Scientist: The target is a polymerase nucleotidyl transferase domain-containing protein from a Campylobacteraceae bacterium, and the binder is a nanobody.

Target sequence: MIQLDEIMTQLQKHKEILHDRYSVKKIGVFGSYARGTATSESDIDFYVIFEEKTVDNITGLWIYLEELFQRKVDLIHYHQRLREGLKREIEKEIVYG

Starting nanobody: QVQLVESGGGLVQAGGSLRLSCAASGSLFNVMATGWYRQAPGKQRELVATIIRRTFLLYADSVKGRFTISRDNAKNTVYLQMNSLKPEDTAVYYCRHLIYRRGILHEYWGQGTQVTVSS

This is the structural model for those sequences.
Amino acid sequence: MIQLDEIMTQLQKHKEILHDRYSVKKIGVFGSYARGTATSESDIDFYVIFEEKTVDNITGLWIYLEELFQRKVDLIHYHQRLREGLKREIEKEIVYG
Amino acid sequence: QVQLVESGGGLVQAGGSLRLSCAASGSLFNVMATGWYRQAPGKQRELVATIIRRTFLLYADSVKGRFTISRDNAKNTVYLQMNSLKPEDTAVYYCRHLIYRRGILHEYWGQGTQVTVSS
């Protein structure tokens, strides 16, 4: 099972592709992988800030990350109306790439 | 093959509400995005609202706070609740599905439903 430090290594390695191809400004990991409670069946939870939020950038990034890590991912993006409970959970545990 | 059928359009006064439905049938595996676009006369088709994967919502700025997209997975139906309608919302509204299969995103559109908002 992939561990958080390998996930972070891969995010850094691919940082320019994520920026150039999918408009990713900032990306971090939260949830079970950040907490150290992930199982082999856990989705990898990513928090993403885009410079340009489009269907193509978001769907492309989703596909790219699932293929890179060979498992399901979940993407949450920053926006001003993000629920405060979820925002606090993310801020408490996030590890940025 | 995927077929999309929109319904719920019509004529409504400004300030009113409409609910659009998009019923989907066919091979609905690995749906990456489902949502609504609109096209006014003389204008290009534009995004209104979409659900990406399970929960990622994206709205056009012009409809935020007034429109809500939702999905009923048991019925394979996507809804657009449109409140506080304005004449500028007048357009043909189209349902769109993106399905990812074997490295290719396949795009499917409905035939559209007319929404007309009178002042």

How does it sit?

Colleague: Mostly against a helical patch. Numbering each chain sequentially, the nanobody's Ile52 and Phe56 in CDR2 cover a hydrophobic surface around the target's Ile58 and Trp62, with Met32 alongside. At the edge, its Arg53 and Tyr100 make polar contacts with the target's Glu66 and Glu67. Every structure and outcome here is a computed prediction, with no binding measurements behind it.

Scientist: How does a variant with T50S and L57Y fare against the starting design?

Colleague: It is predicted to fare better and becomes the current lead. Both CDR2 positions actually loosen: Ser50 only grazes the target's Val55, where threonine packed, and Tyr57 loses leucine's backbone hydrogen bond to the target's His77. However, Leu98 and Leu105 in CDR3 now rest on the target's Thr59. The nanobody may settle differently, though neither mutation can be credited alone.

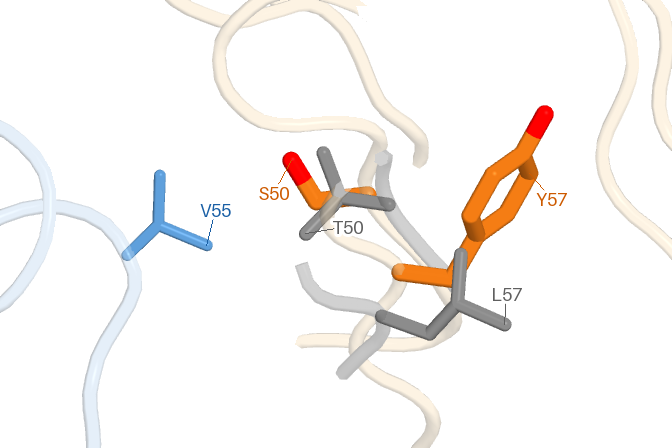
T50S and L57Y near the target's Val55, with old side chains gray, new ones orange and target residues blue. These views use one predicted model apiece and draw its polar contacts as dashes; only those that persist from model to model count as bonds in the text.

Scientist: Do M32I and A33E, in CDR1, loosen the hold?

Colleague: Yes, the predicted hold is reduced. Met32 reaches the target's Thr59 and Ile63, but branched isoleucine keeps only Thr59. Glu33 packs on the target's Val55, which alanine just brushed, bringing charge to a hydrophobic spot. CDR3 also loses both leucine contacts with Thr59 and the current lead's salt bridge from Arg96 to the target's Asp56.

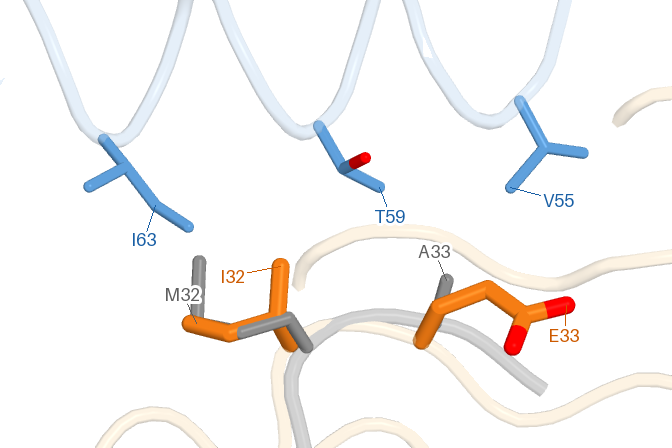
M32I and A33E beside the target's Val55, Thr59 and Ile63.

Scientist: Before I order R96K with Y100M, do they hurt binding?

Colleague: Yes, modelled binding suffers. Lys96 keeps the positive charge but not the bridge to the target's Asp56, perhaps lacking arginine's reach. Met100 still packs on the target's Ile63 but has no hydroxyl to bond with Glu67. The CDR3 leucines leave the target's Thr59 too.

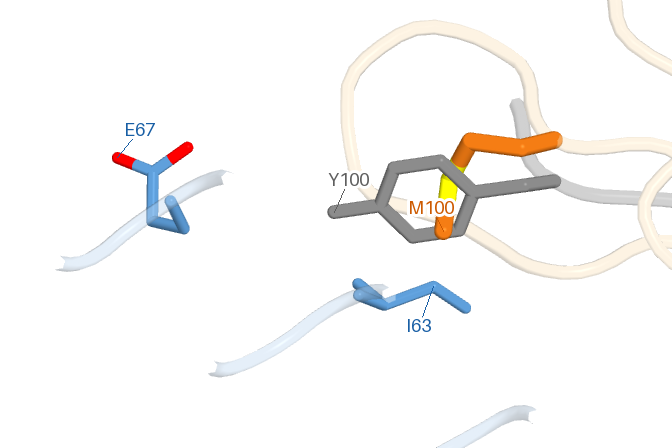
Y100M beside the target's Ile63 and Glu67.

Scientist: Does binding rise after I52D and L105M?

Colleague: No, predicted binding falls sharply, and no reliable pose emerges. Ile52 sits amid the target's Val55, Ile58, Thr59 and Trp62, where burying a carboxylate should be costly. That seems the likelier cause, although Leu105's packing on the target's Thr59 and Ile63 is also at stake.

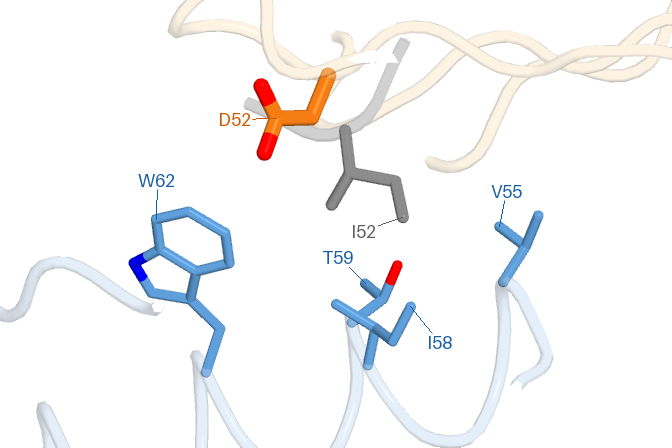
I52D, laid onto the earlier pose, with the target's Val55, Ile58, Thr59 and Trp62.

Scientist: Do F56M and L58R strengthen or weaken the complex?

Colleague: They weaken it greatly in the prediction, leaving its arrangement uncertain. Phe56 spans the target's Ile58, Trp62, Leu75 and His77, and flexible methionine may be a poor substitute for that flat ring. Leu58 lies against the target's Lys53 and Thr54, so arginine there could bring like charges together.

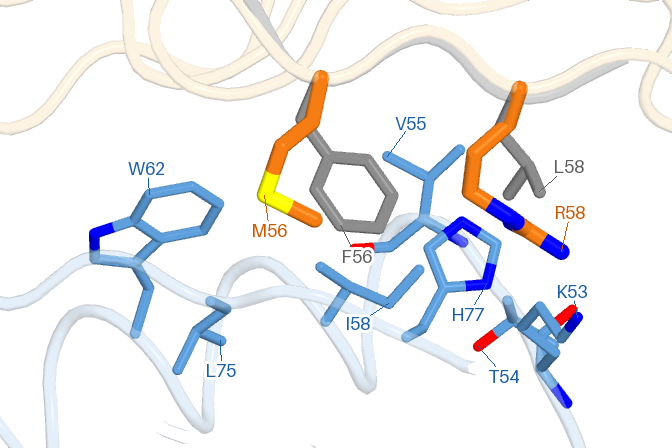
F56M and L58R, laid onto the earlier pose, with target residues including Lys53, Trp62 and His77.

Scientist: How does M32I with A33Y compare with the current lead?

Colleague: It is predicted to fare far worse, with no dependable placement. Both variants with M32I lose ground, but this one has tyrosine rather than glutamate at position 33 and loses more. Alanine's niche by the target's Val55 and Thr59 probably cannot take a ring.

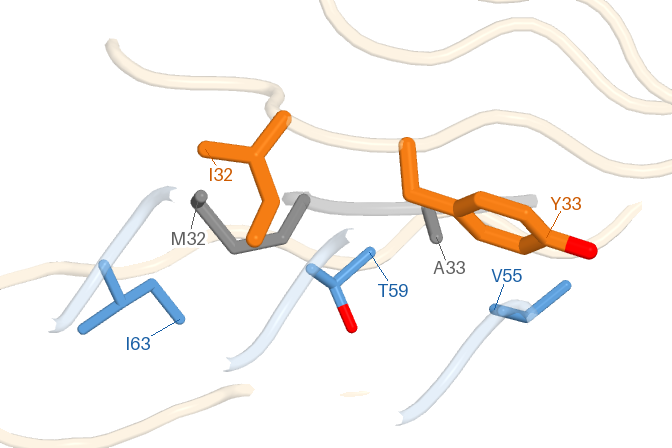
M32I and A33Y beside the target's Val55, Thr59 and Ile63.

Scientist: Do Y57R and L98R reduce the hold?

Colleague: Yes, the computed hold drops steeply, and the nanobody finds no convincing position. Tyr57 only skims the target's His77, whereas Leu98 packs on its Thr59. A long, charged side chain may disrupt that packing, but the two arginines' effects cannot be separated.

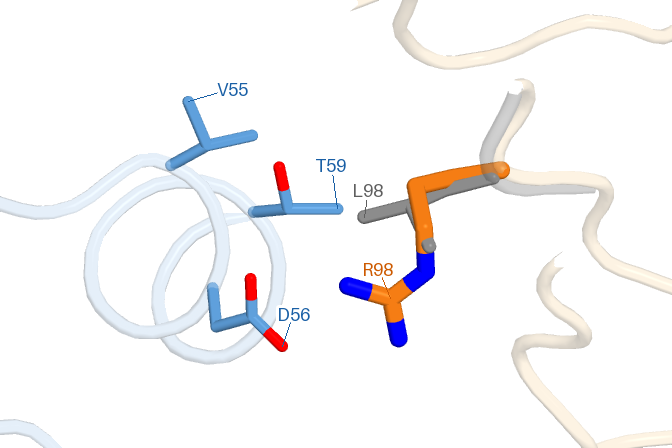
L98R, laid onto the earlier pose, with the target's Val55, Asp56 and Thr59.

Scientist: Would I52H with Y100K hurt binding?

Colleague: Yes, predicted binding suffers badly, with no trustworthy pose. Histidine puts a polar ring where Ile52 meets the target's hydrophobic patch. Lysine might in principle pair with the target's Glu67, but it removes the tyrosine ring that lies on the target's Ile63.

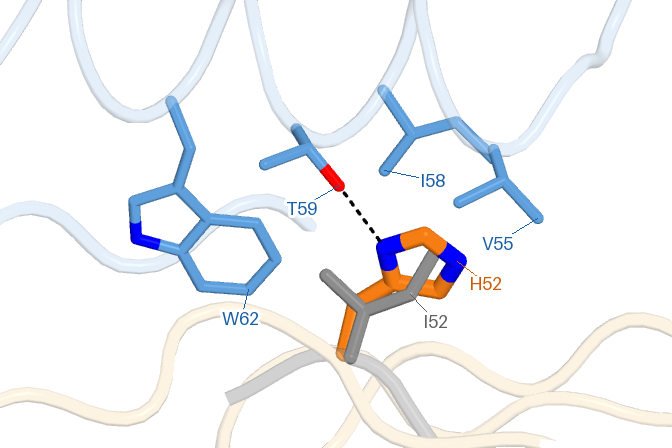
I52H among the target's Val55, Ile58, Thr59 and Trp62.

Scientist: Does binding rise with S50G and R96G?

Colleague: No, it is expected to fall a long way. Neither glycine keeps a stable contact. Ser50's light touch on the target's Val55 goes, as do Arg96's bridge to the target's Asp56 and the leucine packing on its Thr59. As with R96K, this suggests the arginine helps position CDR3.

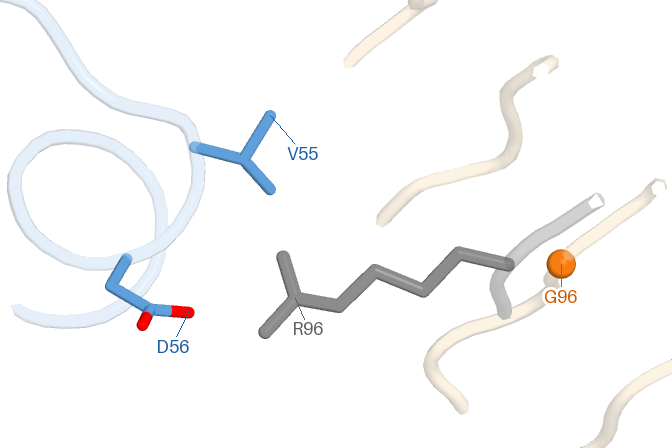
R96G near the target's Val55 and Asp56.

Scientist: Do S50T and Y100L strengthen or weaken the complex?

Colleague: They weaken the modelled complex. The restored Thr50, like serine, hardly meets the target's Val55. Leu100 keeps the target's Ile63 but loses the hydrogen bond to Glu67, much as methionine does. The nanobody's Phe56 gains packing on the target's Phe50, yet Arg96 and both CDR3 leucines lose their partners.

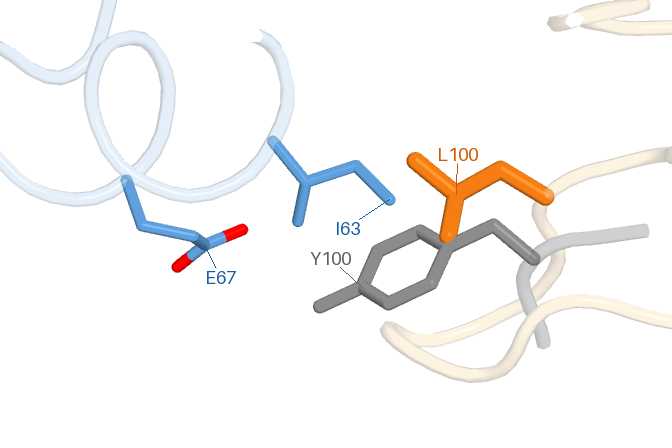
Y100L beside the target's Ile63 and Glu67.

Scientist: How does S50T fare when paired with L58R?

Colleague: Far worse than the current lead, by prediction, and without a credible pose. The previous variant keeps a pose with Thr50, while both variants with Arg58 lose theirs. That points toward the arginine, possibly repelled by the target's Lys53, against which leucine packs.

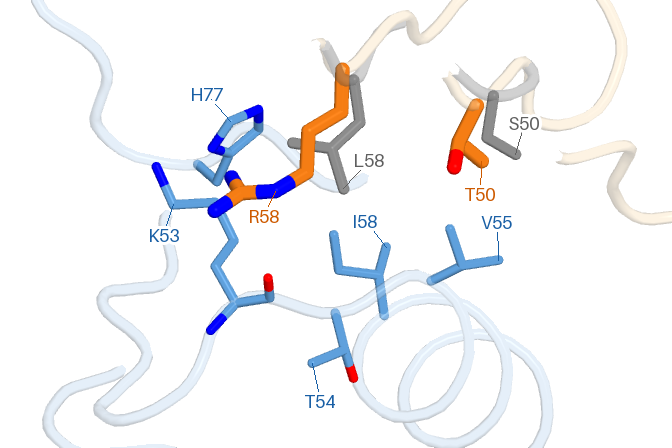
L58R and S50T, laid onto the earlier pose, with target residues including Lys53, Thr54 and Val55.

Scientist: Do I52Q and F56H reduce the hold?

Colleague: Yes, the predicted hold is much weaker, and no clear binding mode remains. Both original side chains pack on the target's Ile58 and Trp62. Glutamine and histidine are more polar, and probably give up water there with little in return.

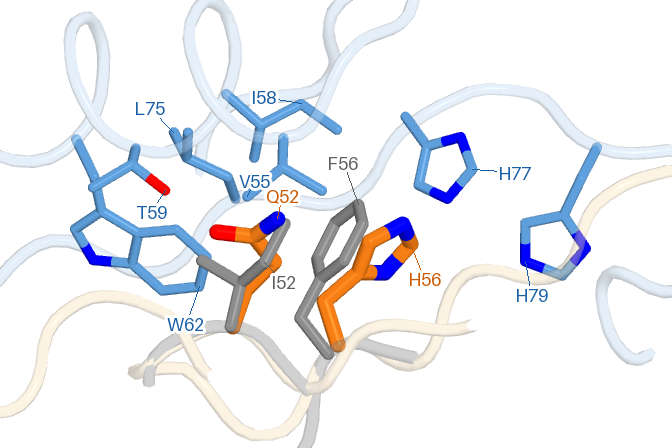
I52Q and F56H, laid onto the earlier pose, with target residues including Ile58, Trp62 and His77.

Scientist: Is T55N with F56Y going to hurt binding?

Colleague: No, the pair is predicted to help, and this variant becomes the current lead. Tyr56 keeps phenylalanine's packing on the target's Ile58, Trp62, Leu75 and His77, and adds a hydrogen bond to His77. The nanobody's position 55 makes no lasting contact before or after, so tyrosine is the likelier contributor, though it is never tried alone.

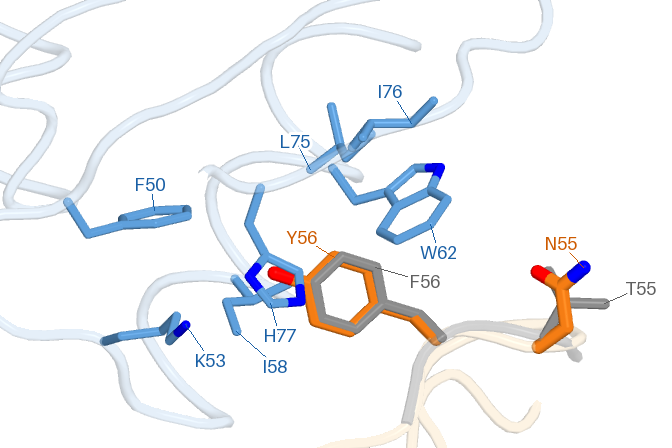
F56Y and T55N with target residues including Ile58, Trp62, Leu75 and His77.

Scientist: Does binding rise after R96T and L98P?

Colleague: No, computed binding drops heavily and the pose becomes unreliable. Threonine cannot replace Arg96's salt bridge to the target's Asp56. Proline removes the leucine that packs on the target's Thr59 and may also distort the CDR3 backbone.

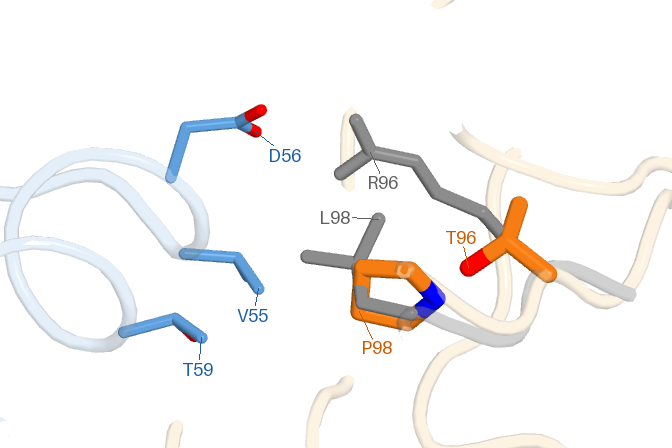
L98P and R96T, laid onto the earlier pose, with the target's Val55, Asp56 and Thr59.

Scientist: Do S50L and I52L strengthen or weaken the complex?

Colleague: They are predicted to weaken it severely, with no settled pose. Leu52 stays hydrophobic but branches differently from isoleucine, while Leu50 adds bulk where serine only grazes the target's Val55. Either could spoil the fit, so hydrophobicity alone seems insufficient here.

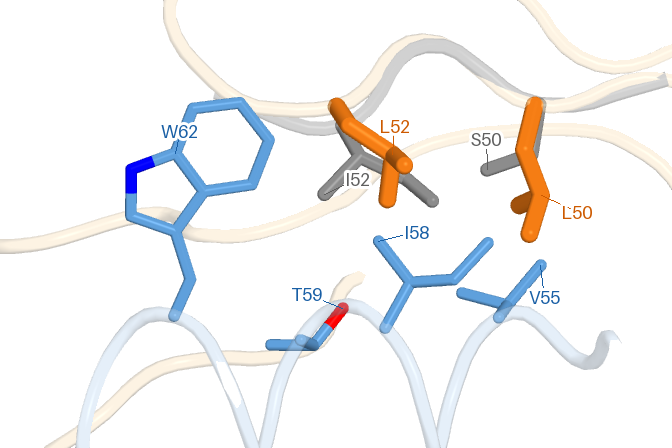
I52L and S50L, laid onto the earlier pose, with the target's Val55, Ile58, Thr59 and Trp62.

Scientist: How do Y56Q and L58H fare against the current lead?

Colleague: They fare worse in the prediction. Gln56 hydrogen bonds to the target's His77 and Leu75 backbone, but of tyrosine's packing partners it keeps only Trp62. His58 packs on the target's His77 instead of Lys53 and Thr54. Like charges also approach: the nanobody's Lys64 nears the target's Arg81, and its Glu107 nears the target's Asp56. The extra hydrogen bond apparently cannot offset all this.

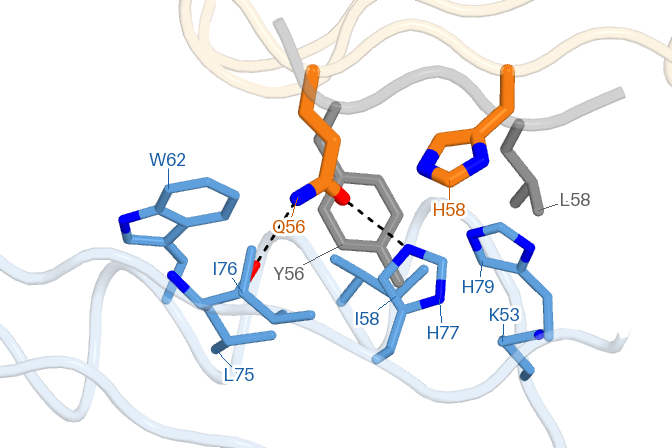
Y56Q and L58H with target residues including Lys53, Trp62, Leu75 and His77.

Scientist: Which design comes out best overall?

Colleague: The one carrying T50S, T55N, F56Y and L57Y. It is predicted to bind better than the start, with moderate confidence in its interface.

Final nanobody: QVQLVESGGGLVQAGGSLRLSCAASGSLFNVMATGWYRQAPGKQRELVASIIRRNYYLYADSVKGRFTISRDNAKNTVYLQMNSLKPEDTAVYYCRHLIYRRGILHEYWGQGTQVTVSS

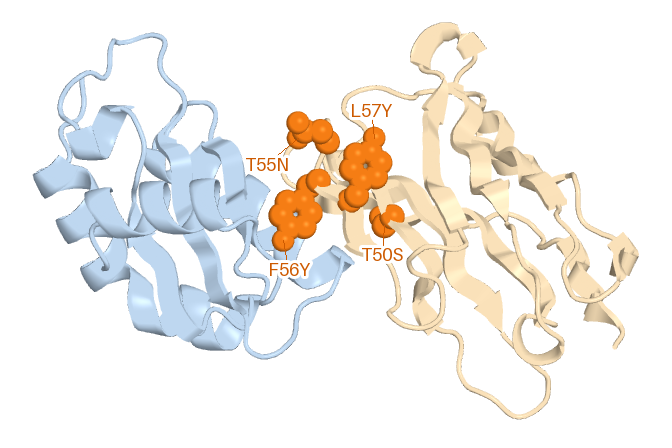
The whole final complex, with the target pale blue, the nanobody pale orange and side chains that differ from the start as orange spheres.

Scientist: What does this target want from a binder?

Colleague: The predictions favor a closely fitted hydrophobic center: isoleucine at nanobody position 52 and an aromatic ring at 56 over the target's Ile58 and Trp62, preferably tyrosine to bond with His77. Around it, they favor leucine at 58, Met32, Leu98 and Leu105 over the target's Thr59, and small residues at 33 and 50. At the rim, the nanobody's Arg96 pairs with the target's Asp56, and Tyr100 both packs on the target's Ile63 and bonds to Glu67. Its Arg53, never varied, pairs with the target's Glu66.

Because the mutations come in pairs, these preferences are inferences. The predictions argue against charged or polar replacements at 52, bulk at 33 or 50, arginine at 58, arginine or proline at 98, and giving up Arg96 or the rings at 56 and 100.